# Designing an antibody against a Rieske domain-containing protein

The target is a bacterial Rieske domain-containing protein, possibly a single domain of it. The site consists mostly of strands, with adjoining loops, and mixes hydrophobic and charged residues.

Target sequence: MSDWILIDCDLDDLQLNGKVLKFKNKTIALFKDDKNLMAFGNRCPHRGGSIGNGTLKNGIISCPWHNWKFDSKTGKAIENEIHCLKTYPIEKRNDGVYIKLK

Starting antibody Fv: VH: QVQLVQSGAEVKKPGASVKVSCKASGYNLRYYDMNWVRQAPGQGLEWMGWISPHIGKTNYAQKVQGRVTMTADTSTSTAYMDLRSLRSDDTAVYYCAREESTMTPADKEPESVWGQGTTVTVSS VL: DIVMTQTPLSLSVTPGQPASISCKSSQSLLGDDGNSSVYWYLQKPGQPPQLLIYEDSKRASGVPDRFSGSGSGTDFTLKISRVEAEDVGIYYCMQLLYELYTFGQGTKVEIK

This is the structural model for those sequences.
Amino acid sequence: MSDWILIDCDLDDLQLNGKVLKFKNKTIALFKDDKNLMAFGNRCPHRGGSIGNGTLKNGIISCPWHNWKFDSKTGKAIENEIHCLKTYPIEKRNDGVYIKLK
Amino acid sequence: QVQLVQSGAEVKKPGASVKVSCKASGYNLRYYDMNWVRQAPGQGLEWMGWISPHIGKTNYAQKVQGRVTMTADTSTSTAYMDLRSLRSDDTAVYYCAREESTMTPADKEPESVWGQGTTVTVSS
Amino acid sequence: DIVMTQTPLSLSVTPGQPASISCKSSQSLLGDDGNSSVYWYLQKPGQPPQLLIYEDSKRASGVPDRFSGSGSGTDFTLKISRVEAEDVGIYYCMQLLYELYTFGQGTKVEIK
């Protein structure tokens, strides 16, 4: 059964930098690109860096600790297709913005 | 101001049931888990379970599985814990305690909000 | 099933002296980001528990800096650098890995 979780924070301060969110024992990187919110697993496949402390620029997410970059549409690492950030659906509703966790 | 106010003390016979209420004010009950924790006289804290209204799930501790039902009425902003087939070792103070069940910033300090406790005495 | 074991279960302290409480889990509490999350509570007589420490080492707002938490994985410690009369009560560690909550047995702290 899938769980939709309300995002309970100010989303207006999302800019080039992401935001790290938590729900119990799970951390999520949240980014905004013009009109779209995007959510990813926060642990970088390379050495566990915090993706949400990185940046989104021209469709590319940059990990702050290493020179790893990810396609914001697919979550795939640019230089090593084997690695992929997990993506999470976002849904805007009348009472707020929700993220689907599996 | 966030506040949890519980129903009053209960005295029950073995085999009976008890239903403790927890009235929430100052926030929307729908978006937070409600935990139930009990404490027998002179003993430590024992987690009983939680209800998550907006997810629509409950999770009960093994020791009380099958005897407890936790519910929430968002229209009256009240959570309930119903414990059946009472035994003398169910004598305890029962607390409700709120927990966030939303996606929050990772650096947010958790709010610790507990009810005042409800004493349930089970005696023959 | 995760078991949280506190030691000691009872502690009698001269005012102004330090106190240290250990909490050990039966298995690693490390989450998917490599961090653990242990909470410490103080229950004063006749009151519900109040939060002291969250996420192993972070002090809750209003908690004096004489309280400190440390540890990771399986071994966690709460320290009080100088015990004061208002610190009397029962201290509990708590974990919430896998959406199940487990309290330690409690440590009663008294002033001698």

Numbering is sequential along each chain, and binder residues are marked heavy or light. All structures and binding effects here, however plausible, are computed rather than measured. Each variant is compared with the parent sequence, the best design so far.

## The heavy CDR-H3 loop

Problem: Heavy P105 rests against target C9. Is the P105G variant predicted to bind more tightly than the parent sequence?

Solution: No, far less tightly. It cannot be placed reliably on the target. Proline probably holds the loop in a shape that flexible glycine cannot maintain.

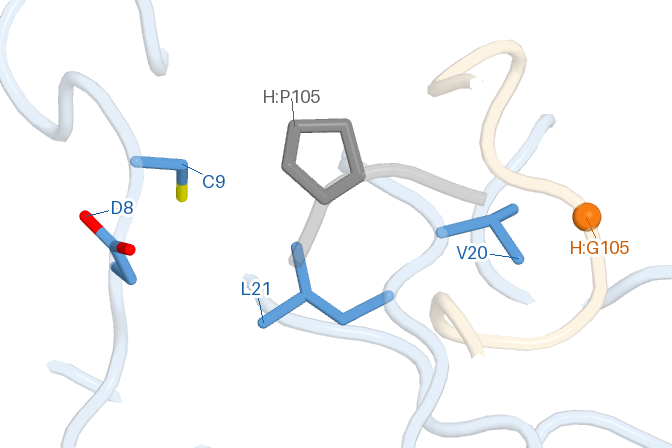
Heavy P105G overlaid on the parent pose near target C9, V20 and L21, with the old side chain gray, the new orange and target residues blue. In every panel, a dashed line is a polar contact in that particular model; some don't hold up in repeat predictions, and the text doesn't count them.

Problem: Heavy A106 touches target V20 and pairs with its backbone, while both it and heavy K108 make backbone hydrogen bonds to target K22. In which direction do A106S and K108W together push predicted binding?

Solution: Sharply downward. No dependable pose emerges. Added polarity or bulk may disturb the loop, but the edits cannot be judged separately.

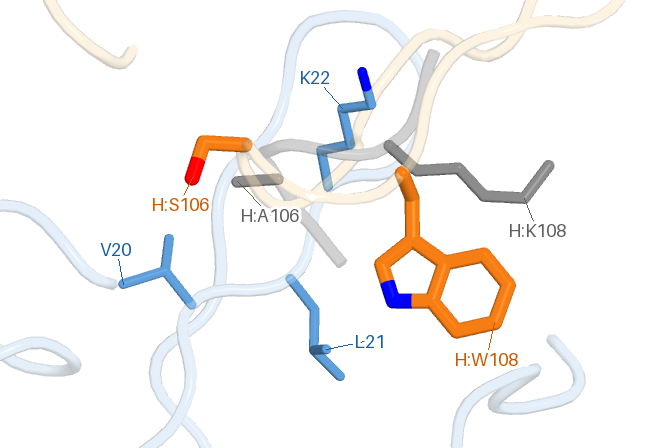
Heavy A106S and K108W overlaid on the parent pose near target V20, L21 and K22.

Problem: Heavy S101 only grazes target I5 and F23. Does S101N represent an improvement in predicted binding?

Solution: No, it is neither better nor worse. Asparagine settles against target F23, while heavy K57 loses its salt bridge to target D3. Gains and losses may cancel.

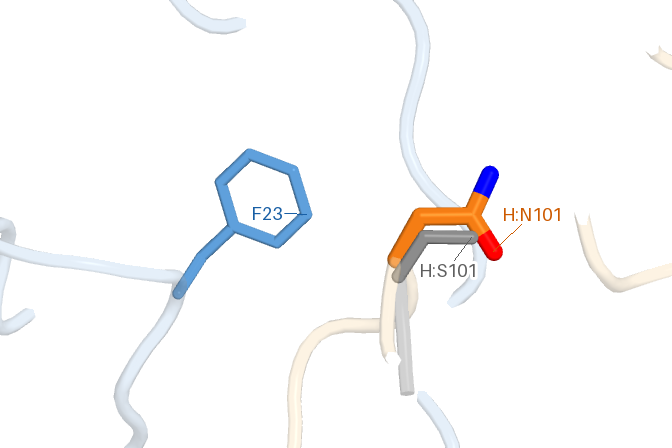
Heavy S101N beside target F23.

Problem: Heavy T104 pairs backbone to backbone with target K22. Is the antibody predicted to be a worse binder after T104E?

Solution: No, about the same, so the starting design remains the parent sequence. Glutamate sits near the like charge of target D8, and salt bridges elsewhere disappear. The backbone bond survives, which may explain the tolerance.

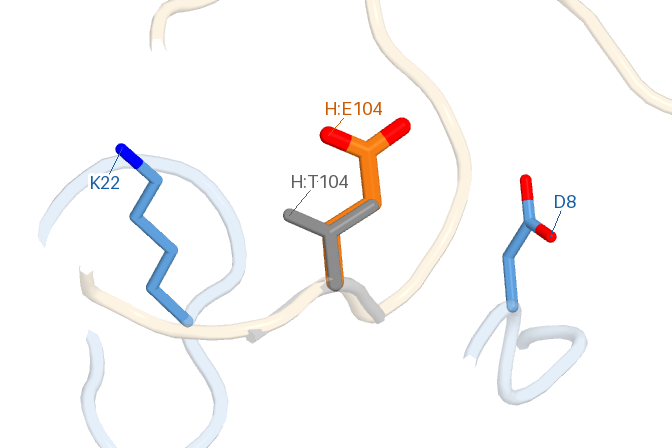
Heavy T104E with target D8 and K22.

## CDR-L1 and the heavy loops

Problem: Light S37 has no steady target contact. How does S37M stack up against the parent sequence on predicted binding?

Solution: Ahead of it, and the edit is carried forward. Methionine lies against target N25, which also gains hydrogen bonds from light D32 and light L97. The longer side chain plausibly helps seat the light chain on this target loop.

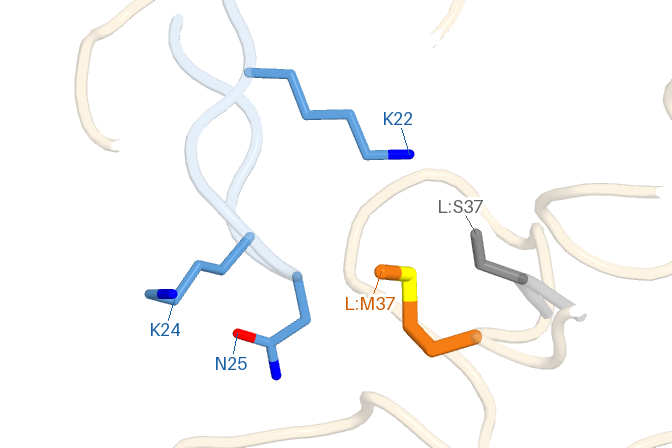
Light S37M with target K22, K24 and N25.

Problem: Heavy D33 forms a salt bridge with target K24, and light D33 touches target T27. Is a variant with heavy D33W and light D33N predicted to bind more tightly?

Solution: No, less tightly. Tryptophan contacts target I5, F23 and K24 and hydrogen-bonds to target D3, while asparagine still touches target T27. However, target K24 loses its salt bridges to heavy D33 and heavy E99. That may outweigh the added packing, though neither edit is tested alone.

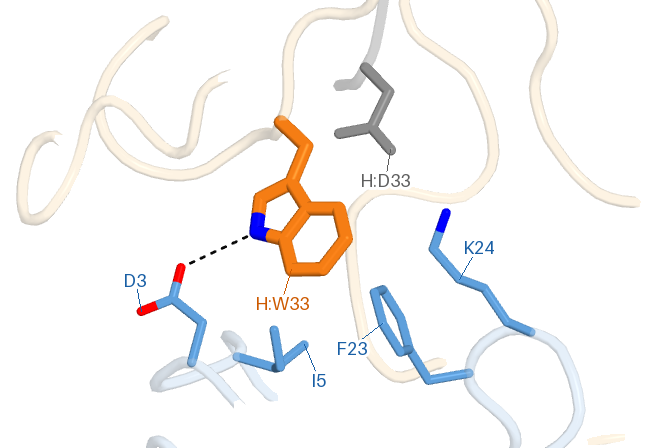
Heavy D33W with target D3, I5, F23 and K24.

Problem: With light M37 in place, heavy S101 still skims target I5 and F23. In which direction does S101N now push predicted binding?

Solution: Steeply downward. Asparagine makes only glancing contacts, heavy I55 leaves target I5 and F23, and heavy T102 loses its hydrogen bond to target D8. The same edit was neutral earlier, so its effect apparently depends on how the rest of the antibody sits.

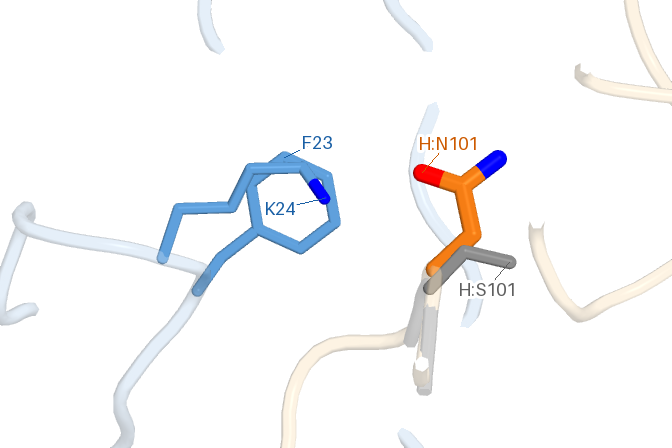
Heavy S101N with target F23 and K24.

Problem: Light V38 makes no lasting contact with the target. Does V38L improve predicted binding?

Solution: No, it is a regression. Leucine makes no steady contact either, yet heavy D33 loses its salt bridge and heavy I55 its hydrophobic contacts. The extra bulk may act indirectly by shifting the loops.

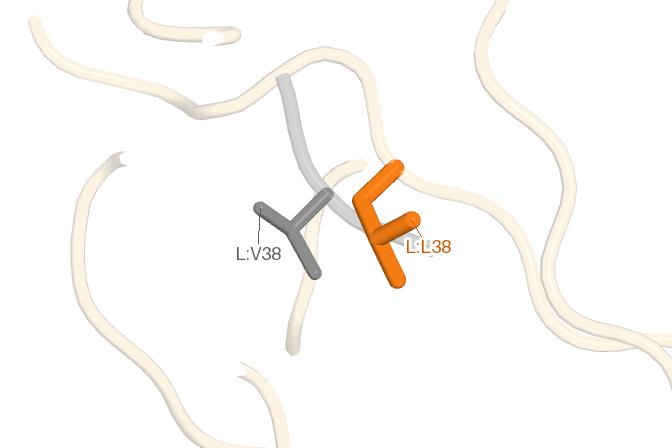
Light V38L, with no target residue near enough to draw.

## CDR-H3 along the target strands

Problem: Heavy M103 nestles among target I5, I7, L21, K22, F23, I28 and I99, and pairs with the backbone of target L6 and D8. Heavy T104 pairs with that of target K22. Is the antibody predicted to bind worse after M103L and T104V?

Solution: No, better, and both edits are carried forward. The backbone bonds persist, and leucine keeps all those neighbours except target K22. Leucine may fill the hydrophobic pocket with less flexibility, and valine favors an extended backbone, but the credit cannot be divided.

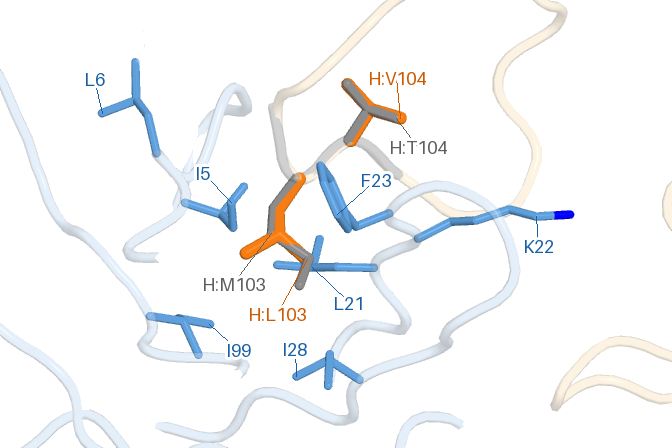
Heavy M103L and T104V with target I5, L21, K22, F23, I28 and I99.

Problem: Heavy A106 sits against target V20 and bonds to its backbone. How does A106E stack up against the new parent sequence on predicted binding?

Solution: Behind it. Glutamate keeps those contacts and adds a backbone hydrogen bond to target K22, but light E99 loses its salt bridge to target K102. A large, charged group may be a poor neighbour for valine.

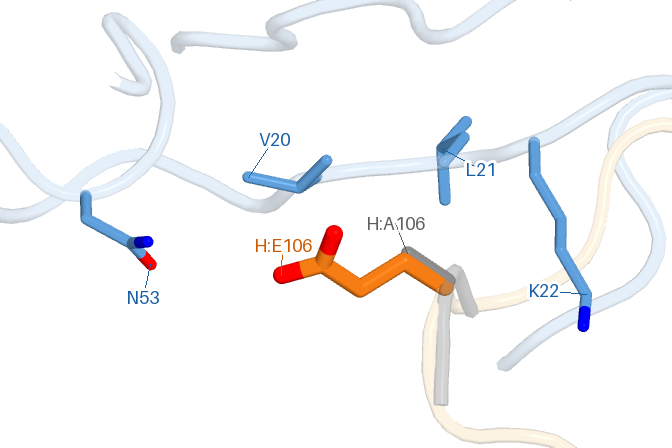
Heavy A106E with target V20, L21, K22 and N53.

Problem: Heavy S101 brushes target I5 and F23, while light L100 has no steady target contact. Are heavy S101N and light L100S together predicted to tighten binding?

Solution: No, they loosen it. Neither residue gains contacts, while heavy I55 parts from target I5 and light E99 from target K102. Asparagine is a suspect given its last result, but either edit could be responsible.

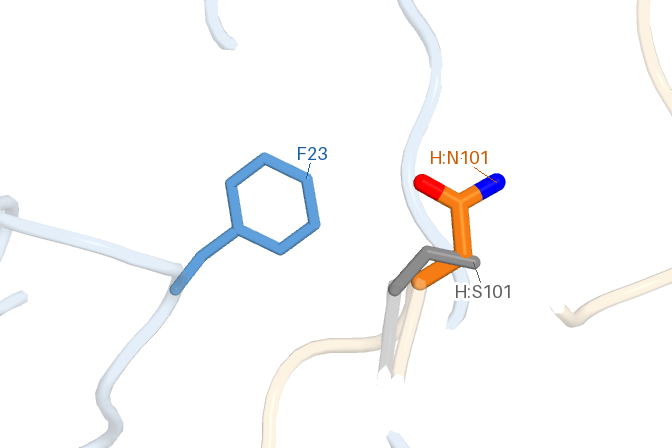
Heavy S101N near target F23.

Problem: Heavy T102 touches target L6 and D8, hydrogen-bonding to the latter, and heavy A106 meets target V20. In which direction do T102V and A106E push predicted binding?

Solution: Downward. Valine preserves the packing but, lacking a hydroxyl, loses the hydrogen bond. Glutamate makes the same contacts as before. Since A106E alone is already unfavorable, the cost of T102V is uncertain.

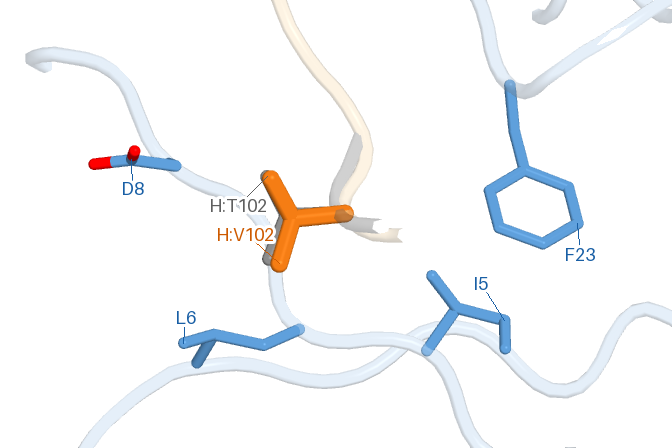
Heavy T102V with target I5, L6, D8 and F23.

Problem: Heavy S101 lightly touches target I5 and F23, and heavy T102 hydrogen-bonds to target D8. Does combining S101N with T102V improve predicted binding?

Solution: No, it is a regression. Asparagine leans on target F23, but the threonine's hydrogen bond and the light E99 salt bridge vanish. These losses may dominate, though the edits' shares are unknown.

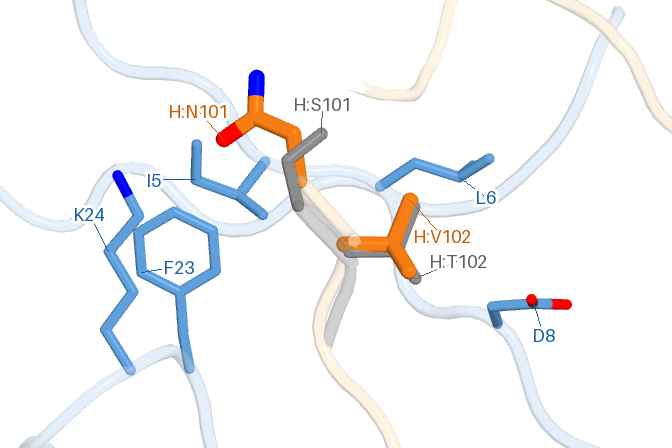
Heavy S101N and T102V with target I5, L6, D8, F23 and K24.

## CDR-L3 and CDR-H2

Problem: Light E99 forms a salt bridge with target K102. Is the antibody predicted to be a worse binder after light E99D?

Solution: Yes, worse. Aspartate loses that bridge and merely grazes target K24. It keeps the charge but, one carbon shorter, probably lacks the reach.

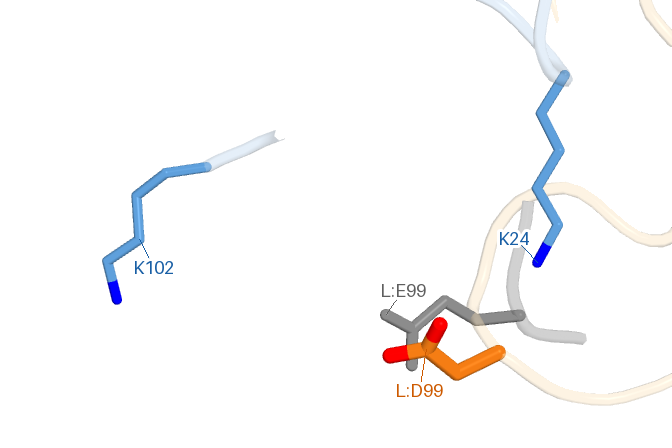
Light E99D with target K24 and K102.

Problem: Heavy H54 lies against target Y98. How does H54R stack up against the parent sequence on predicted binding?

Solution: Roughly level, and it is not kept. Arginine trades that contact for a hydrogen bond to the backbone of target W4. With other contacts also coming and going, the exchange appears even.

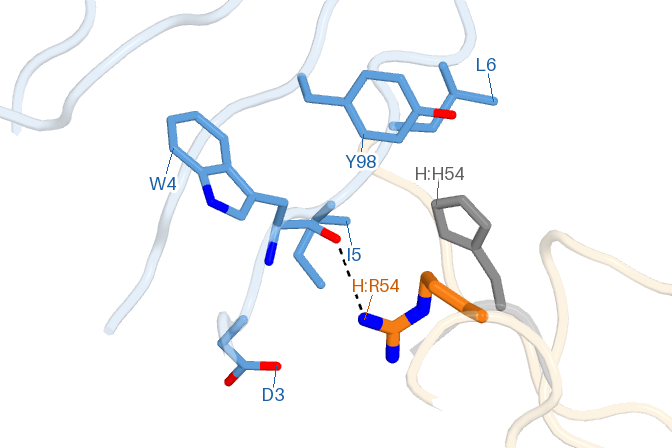
Heavy H54R with target W4 and Y98.

## The whole interface

The best design carries light S37M, heavy M103L and heavy T104V. It is predicted to bind far better than the start, with a confidently modelled interface.

Final sequence: VH: QVQLVQSGAEVKKPGASVKVSCKASGYNLRYYDMNWVRQAPGQGLEWMGWISPHIGKTNYAQKVQGRVTMTADTSTSTAYMDLRSLRSDDTAVYYCAREESTLVPADKEPESVWGQGTTVTVSS VL: DIVMTQTPLSLSVTPGQPASISCKSSQSLLGDDGNSMVYWYLQKPGQPPQLLIYEDSKRASGVPDRFSGSGSGTDFTLKISRVEAEDVGIYYCMQLLYELYTFGQGTKVEIK

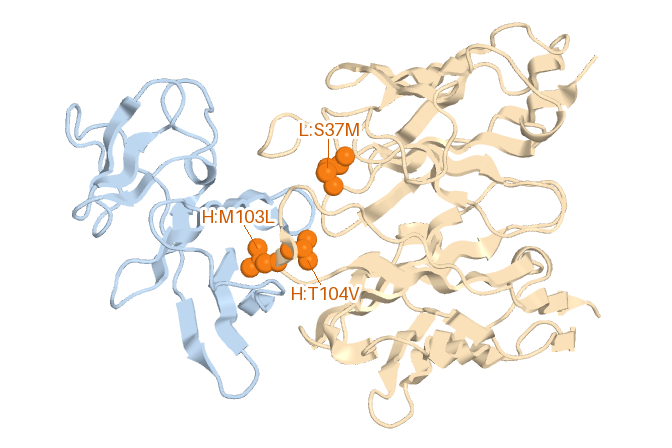
The final complex, with the target pale blue, the binder pale orange and the changed side chains as orange spheres.

The predictions favor a CDR-H3 that pairs with the backbone of target L6, D8, V20 and K22 while placing a hydrophobic side chain among target I5, I7, L21, F23, I28 and I99. Heavy L103 with V104 serves best, alongside rigid heavy P105, small heavy A106 and possibly the hydroxyl of heavy T102.

Around this core, they favor light M37 against target N25 and acidic side chains that reach the target's lysines: heavy D33 and heavy E99 for K24, light E55 for K22, and light E99 for K102. They argue against glycine at heavy 105, glutamate at heavy 106, leucine at light 38, a shorter acid at light 99 and, once light M37 is present, asparagine at heavy 101.